Design review of a nanobody against ClpS

The target is the ATP-dependent Clp protease adaptor ClpS from an Armatimonadota bacterium, possibly one domain of it: MSVAEMRTGTATDERQDTGTDAGLTLPRKVVLHNCSCHTFQQVIVALVKSLNMSTDQAEQLAWMVHLTGAAVVYEGDVERCELIASQIEAWAGPGSTGLPLKVTVEE

The starting nanobody is: QVQLVESGGGLVQAGGSLRLSCAASGSISLIIGVGWYRQAPGKERELVAAIISSGGRTYYADSVKGRFTISRDNAKNTVYLQMNSLKPEDTAVYYCAAYTLDSVAPYWGQGTQVTVSS

Modelled complex:
């Protein structure tokens, strides 16, 4: 089980970083983290609404997050990643603890 | 609202086989996946295998791939773990866990002991 499999499953872009300007155009990753605070239904709805993926794809990603701790759900430019992360948090709503779903934008 | 009962544990020689069963009852229509976990003395509980309702996809820990097989019989509401080529390192209490669409925590069974003698 590895994060590498998730990168190939959720992003197909093989752009190679080659310099300092590559840091400004470096693809970012939207990473969904496991918590014991949201139901599968909440996570699935958030992924479907934010990324227009099928419910089957969303369920598979939710399971990957649950079973392995985290999953990359999107890879692209930083502005798009930040928008998607914000949408995921908004659609998922507060969890059982009142906290938002843990979604990060990572390099 | 989901009750799980494990069975099939016992004492077996290394190289042998056992089949564990996890029978579900109650509000079973909301179950979206079942996992088998194990916990050896002094160790943390670890996921061994899982079977997911969508497409019947399965997951296996690296330590059991090729030796263990998880399967489901929907008519009996039972998930099985076929354990082949057992090793002393597989000795543990095995628990099933059922995940439902609308709950944050899984439902746990009481556990069944598997002991593999060398």
């Amino acid at each position: 089980m590895s994060v590498a499999e998730m990168r190939t499953g959720t992003a197909t872009d093989e752009r190679q970083d080659t310099g300092t300007d590559a840091g400004l155009t470096l693809p970012r990753k939207v990473v969904l983290h496991n918590c014991s605070c949201h139901t599968f239904q909440q996570v699935i709805v958030a992924l479907v609404k934010s990324l227009n993926m099928s419910t089957d794809q969303a369920e598979q990603l939710a399971w990957m997050v649950h079973l392995t701790g985290a999953a990359v759900v999107y890879e692209g430019d930083v502005e798009r990643c930040e928008l998607i992360a914000s949408q995921i948090e908004a659609w998922a709503g507060p969890g059982s603890t009142g906290l938002p779903l843990k979604v990060t934008v990572e390099e | 609202q989901v009750q799980l009962v494990e069975s099939g544990g016992g004492l077996v020689q290394a190289g042998g086989s056992l089949r564990l069963s996890c029978a579900a009852s109650g509000s079973i229509s909301l179950i979206i996946g079942v996992g088998w976990y194990r916990q050896a003395p002094g160790k943390e509980r670890e996921l061994v295998a899982a079977i997911i309702s969508s497409g019947g996809r399965t997951y296996y820990a690296d330590s059991v791939k090729g030796r263990f097989t998880i399967s489901r019989d929907n008519a009996k509401n039972t998930v099985y773990l076929q354990m082949n080529s057992l090793k002393p390192e597989d000795t543990a209490v095995y628990y099933c866990a059922a995940y439902t669409l609308d709950s944050v925590a899984p439902y746990w069974g009481q556990g069944t002991q598997v002991t593999v003698s060398s």

The site comprises a loop, S36 to T39, and helical residues including F40, Q41, D56, E59, Q60, W63, H66 and L67. The binder initially meets F40 and W63 with CDR1, the stretch from D56 to L67 with CDR2, and the loop, F40, Q41, W63 and H66 with CDR3. Numbering is sequential along each chain, with no antibody scheme.

All structures and outcomes here come from computation, and none from an assay. Each mutant is built on and compared with the template, the best design so far.

1. The S54→R, D102→N mutant is set against the template, and its predicted binding is superior. In CDR2, S54 hydrogen bonds to the target's D56 and rests against E59, whereas the long, positive arginine forms salt bridges with both. Position 102 in CDR3 only grazes the target's T39 and Q41 with either residue. Charge pairing is the likelier cause, though neither substitution is tested alone. Both are carried forward.

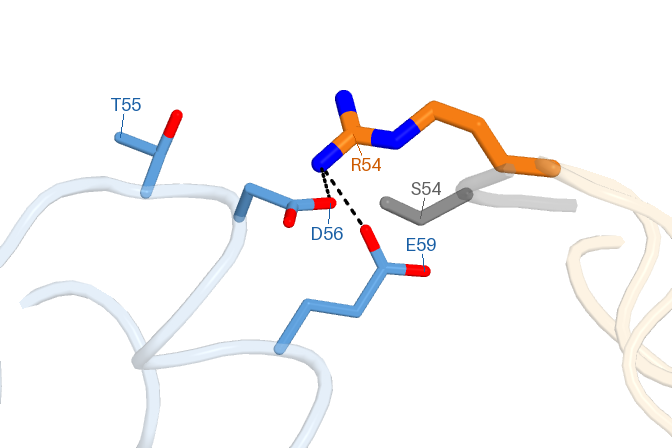
S54→R beside the target's T55, D56 and E59, with the old side chain gray, the new one orange and target residues blue. These views use one predicted model apiece and draw its polar contacts as dashes; the description keeps to bonds found in a majority of the models.

2. The binder is modified through A50→P and Y99→M, and its predicted affinity falls sharply. No reliable pose emerges, so the new contacts are unknown. In the template, CDR3's Y99 lies against the target's F40, W63 and H66 and hydrogen bonds to H66, while CDR2's A50 just reaches L67. Methionine lacks the ring and hydroxyl, and proline may distort the backbone. The template stays.

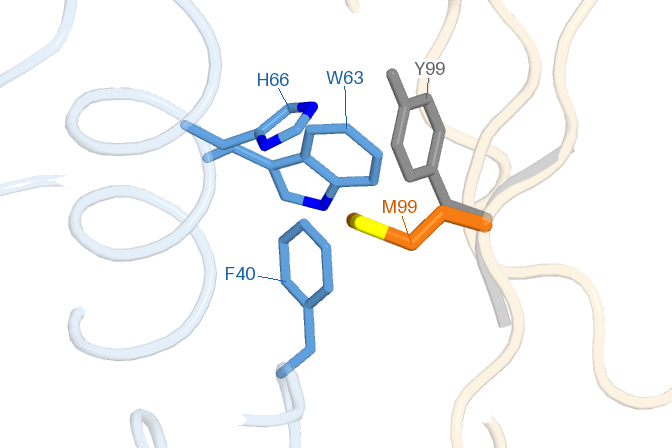
Y99→M laid onto the earlier design's pose, with the target's F40, W63 and H66.

3. With G33→D and I52→M applied, predicted binding is greatly enhanced. In CDR1, G33 hardly meets the target's W63, but aspartate sits against it and forms a hydrogen bond, plausibly with the indole NH. In CDR2, flexible methionine extends isoleucine's contact with W63 to E59 and Q60. The binder's R57 also reaches W63, while I32 and Y99 leave it and Y99 loses its bond to H66. A better fit around the tryptophan probably outweighs these losses. This mutant becomes the template.

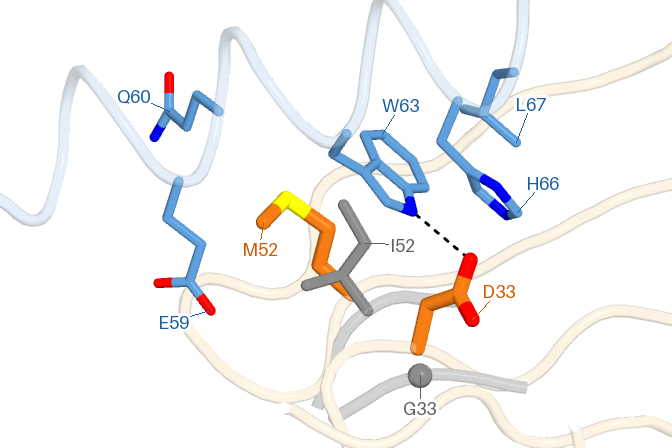
I52→M and G33→D with the target's E59, Q60, W63, H66 and L67.

4. The predicted effect of V34→I, G55→L, V104→I and A105→E on affinity is beneficial. Leucine gives CDR2 a contact with the target's D56 that glycine lacks, and the binder's R57 settles against Q60. In CDR3, I104 covers the target's C37, H38 and T39 as valine does. Positions 34 and 105 make no lasting contact before or after. Added burial may help, but the credit cannot be divided. All four substitutions are kept.

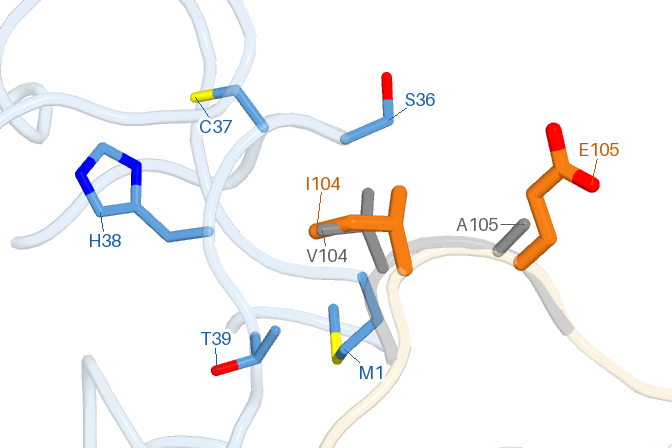
V104→I and A105→E with the target's M1, S36, C37, H38 and T39.

5. The binder bearing L55→K, Y59→F, Y99→N and T100→Y is predicted to underperform the template. K55 forms a salt bridge with the target's D56, and F59 adds M64 and T68 to tyrosine's contacts with W63 and L67. N99 stays on F40 but trades packing against H66 for a hydrogen bond, and position 100 remains marginal. The binder's I104 loses H38. Removing the ring at 99 may cost more than the new contacts return, and the template is retained.

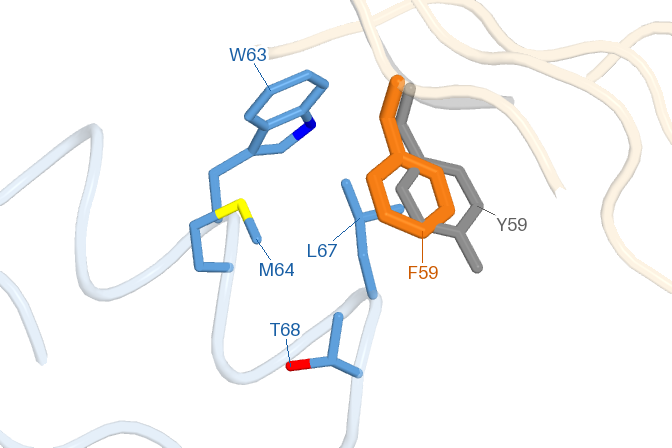
Y59→F with the target's W63, M64, L67 and T68.

6. Set against the template, the D33→W, R57→Y mutant is inferior in predicted binding. W33 spreads over the target's F40, W63, H66 and L67 but gives up aspartate's hydrogen bond to W63. Y57 stays against Q60 and W63 without arginine's hydrogen bond to Q60. These polar links appear to be worth more than extra aromatic surface. Neither substitution is kept.

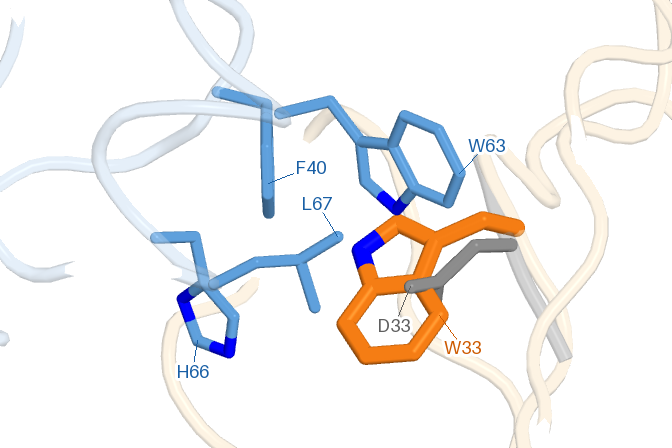
D33→W with the target's F40, W63, H66 and L67.

7. Through T58→W and L101→Q, predicted affinity drops steeply. The mutant cannot be placed with confidence. In the template, CDR3's L101 nestles against the target's F40 and Q41 and bonds to them backbone to backbone, while CDR2's T58 only brushes W63. Polar glutamine may suit the surface of F40 poorly, or tryptophan may be too bulky at 58. The template is unchanged.

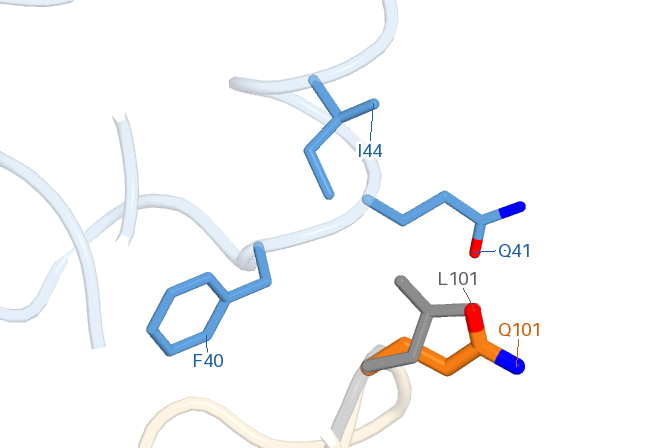
L101→Q laid onto the earlier design's pose, with the target's F40, Q41 and I44.

8. With I32→V, M52→F, R57→H and S103→Y applied, predicted binding is much reduced. V32 keeps the target's F40, F52 touches Q60 as well as E59 and W63, and position 103 stays peripheral. H57 still hydrogen bonds to Q60 but no longer lies against it. Elsewhere, the binder's L55, Y59 and L101 lose packing with D56, W63 and Q41 respectively. Rigid rings in CDR2 may unsettle their neighbours, and the mutant is dropped.

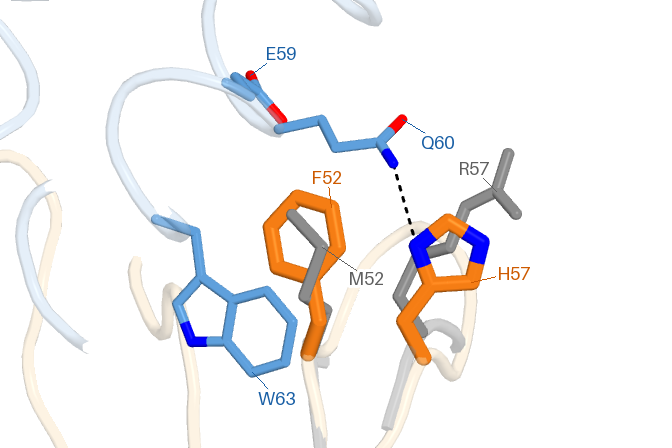
M52→F and R57→H with the target's E59, Q60 and W63.

9. The expected effect of I51→Y and L101→N on affinity is strongly detrimental. There is no dependable pose to inspect. CDR2's I51 has little contact with the target's W63, so tyrosine might act by disturbing the binder itself. Asparagine again puts a polar group where leucine meets the target's F40 and Q41, which suggests a preference for a hydrophobic residue without isolating it. The template stands.

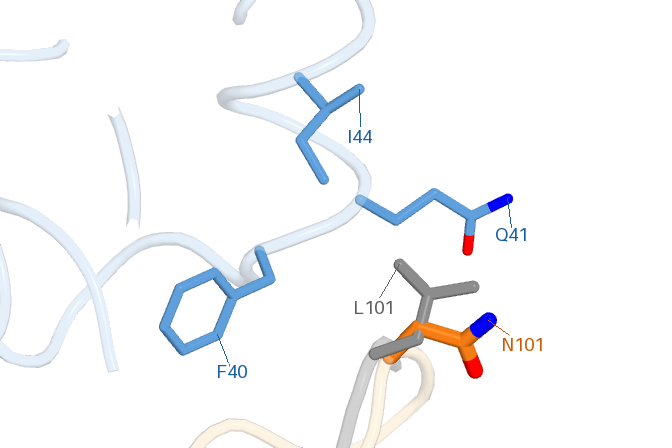
L101→N laid onto the earlier design's pose, with the target's F40, Q41 and I44.

10. The binder bearing L55→P and T58→N is predicted to fall far short of the template. Proline gives up leucine's contact with the target's D56 and only skims Q60, while position 58 remains at the edge of W63. The binder's R57, though unchanged, loses both its hydrogen bond and its packing with Q60, perhaps because proline reshapes CDR2. Both substitutions are discarded.

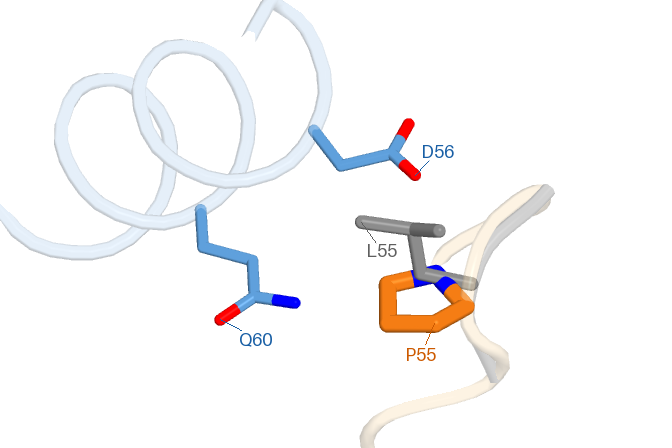
L55→P with the target's D56 and Q60.

11. The D33→G, A50→G mutant proves far inferior to the template in predicted binding. G33 loses aspartate's hydrogen bond and close fit to the target's W63, and G50 loses alanine's faint contact with L67. The binder's R57 and Y59 also leave W63. Its Y99 gains W63 and L67 and its L47 gains L67, evidently without compensating. The template is kept.

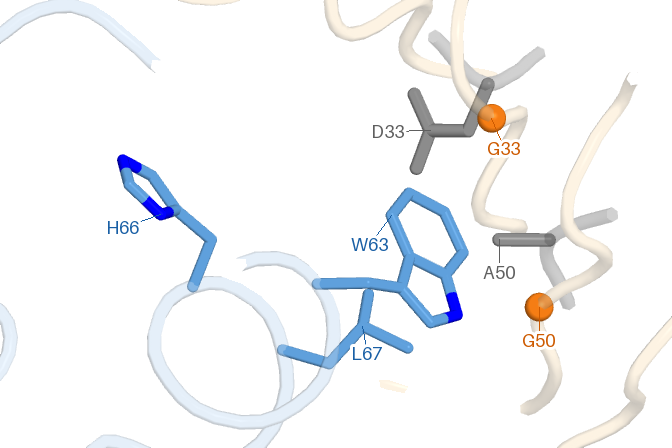
D33→G and A50→G with the target's W63, H66 and L67.

12. Modified through D33→G and R54→S, both returns to starting residues, the binder loses much of its predicted affinity. Serine offers a hydrogen bond to the target's E59 in place of salt bridges to D56 and E59, and the binder's M52 loses E59. Glycine again forfeits the bond to W63, and again Y99 meets that ring as R57 and Y59 leave it. The repetition suggests that D33 organizes the contacts around W63. The template stays.

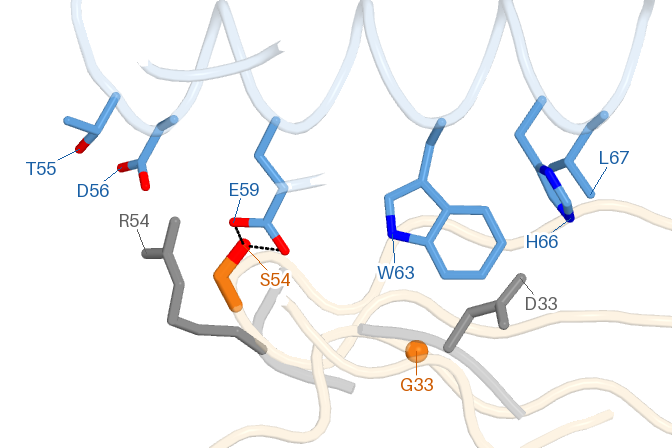
R54→S and D33→G with the target's T55, D56, E59, W63, H66 and L67.

13. With L55→V, Y59→P, Y99→E and N102→Y applied, predicted binding is severely weakened. The pose is too uncertain to read. The mutant removes the rings that meet the target's W63 and L67 (Y59) and F40 and H66 (Y99), shortens the side chain beside D56 and enlarges peripheral position 102. Lost aromatic packing is a plausible cause. Nothing is carried forward.

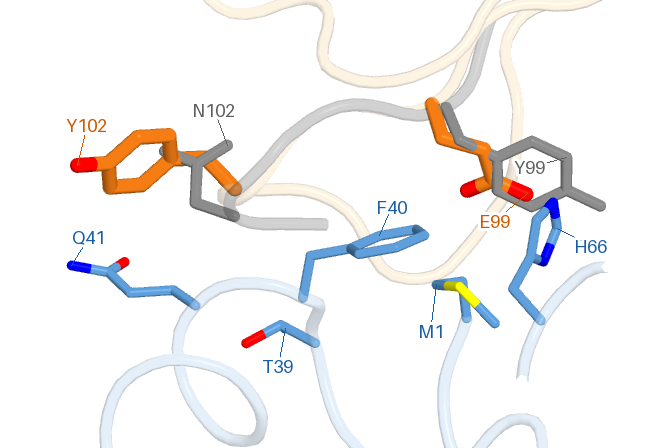
Y99→E and N102→Y laid onto the earlier design's pose, with the target's M1, T39, F40, Q41 and H66.

14. The computed effect of I32→M, A50→L, L55→D and Y99→F on affinity is highly detrimental. No trustworthy pose results. Aspartate at 55 could repel the target's D56, and leucine could crowd position 50 near W63 and L67. The substitutions at 32 and 99, both beside the target's F40, are milder, and their share is unknown. The template remains.

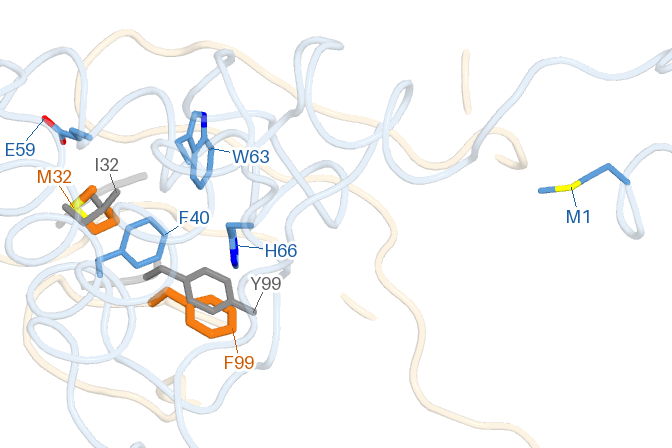
I32→M and Y99→F with the target's M1, F40, E59, W63 and H66.

15. The binder bearing L55→G, T58→S, Y99→I and L101→F is predicted to perform far below the template. F101 keeps the backbone bond and packing with the target's Q41 and reaches I44, but lets go of F40. G55 loses D56, and the binder's R57 no longer lies against Q60. I99 preserves contact with F40 and H66, and position 58 stays marginal. If position 101 is responsible, hydrophobicity alone is insufficient there. The mutant is set aside.

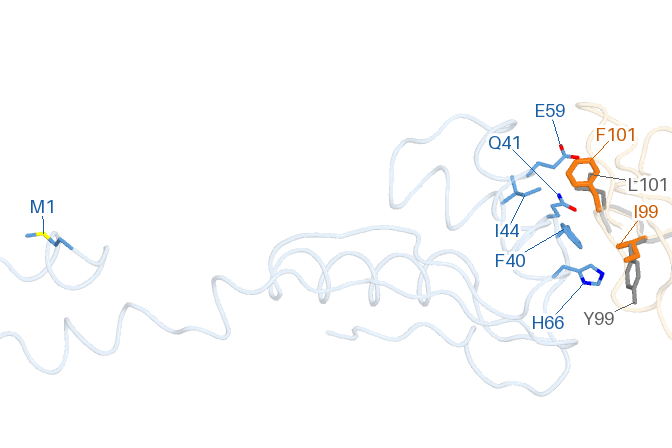
L101→F and Y99→I with the target's M1, F40, Q41, I44, E59 and H66.

16. Against the template, the M52→F, R57→S, Y99→I, S103→T mutant has far inferior predicted binding. The pose shifts. S57 loses arginine's hold on the target's Q60 and W63, F52 exchanges E59 for Q60, and I99 exchanges H66 for W63. The binder's D33 loses its bond to W63 and approaches the like-charged E59, while I32 leaves F40 and Y59 leaves W63. New contacts, including a backbone bond from T103 to the target's F40, apparently cannot compensate, so the template stands.

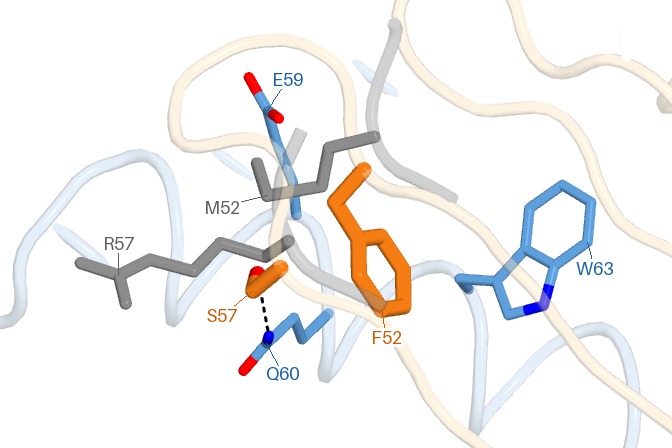
M52→F and R57→S with the target's E59, Q60 and W63, the old binder laid onto the new pose.

The best design is mutant 4, carrying G33→D, V34→I, I52→M, S54→R, G55→L, D102→N, V104→I and A105→E. Its modelled interface is confident, and it is predicted to bind far better than the starting nanobody: QVQLVESGGGLVQAGGSLRLSCAASGSISLIIDIGWYRQAPGKERELVAAIMSRLGRTYYADSVKGRFTISRDNAKNTVYLQMNSLKPEDTAVYYCAAYTLNSIEPYWGQGTQVTVSS

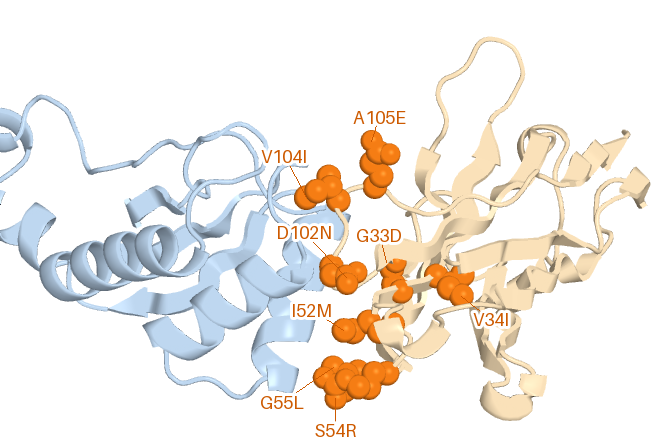
The whole final complex, with the target pale blue, the binder pale orange and side chains that differ from the start as orange spheres.

The predictions favor a binder that surrounds the target's W63, with a hydrogen-bonding aspartate at 33, flexible methionine at 52, and R57 and Y59 alongside. They favor arginine at 54 for the target's acidic D56 and E59, leucine at 55 against D56, and arginine's reach and hydrogen bond from 57 to Q60. The target's F40 is best served by the binder's I32, Y99 and L101, with the backbone of 101 bonded to F40 and Q41, while an aliphatic residue at 104 covers C37 to T39.

They disfavor glycine or tryptophan at 33, phenylalanine at 52, proline in CDR2, polar or aromatic replacements for L101, and replacing R57 or Y99. Because every mutant combines substitutions, these preferences are inferences. Across them, preserving the hydrogen bonds and the fit around W63 and F40 appears to matter more than touching additional target residues.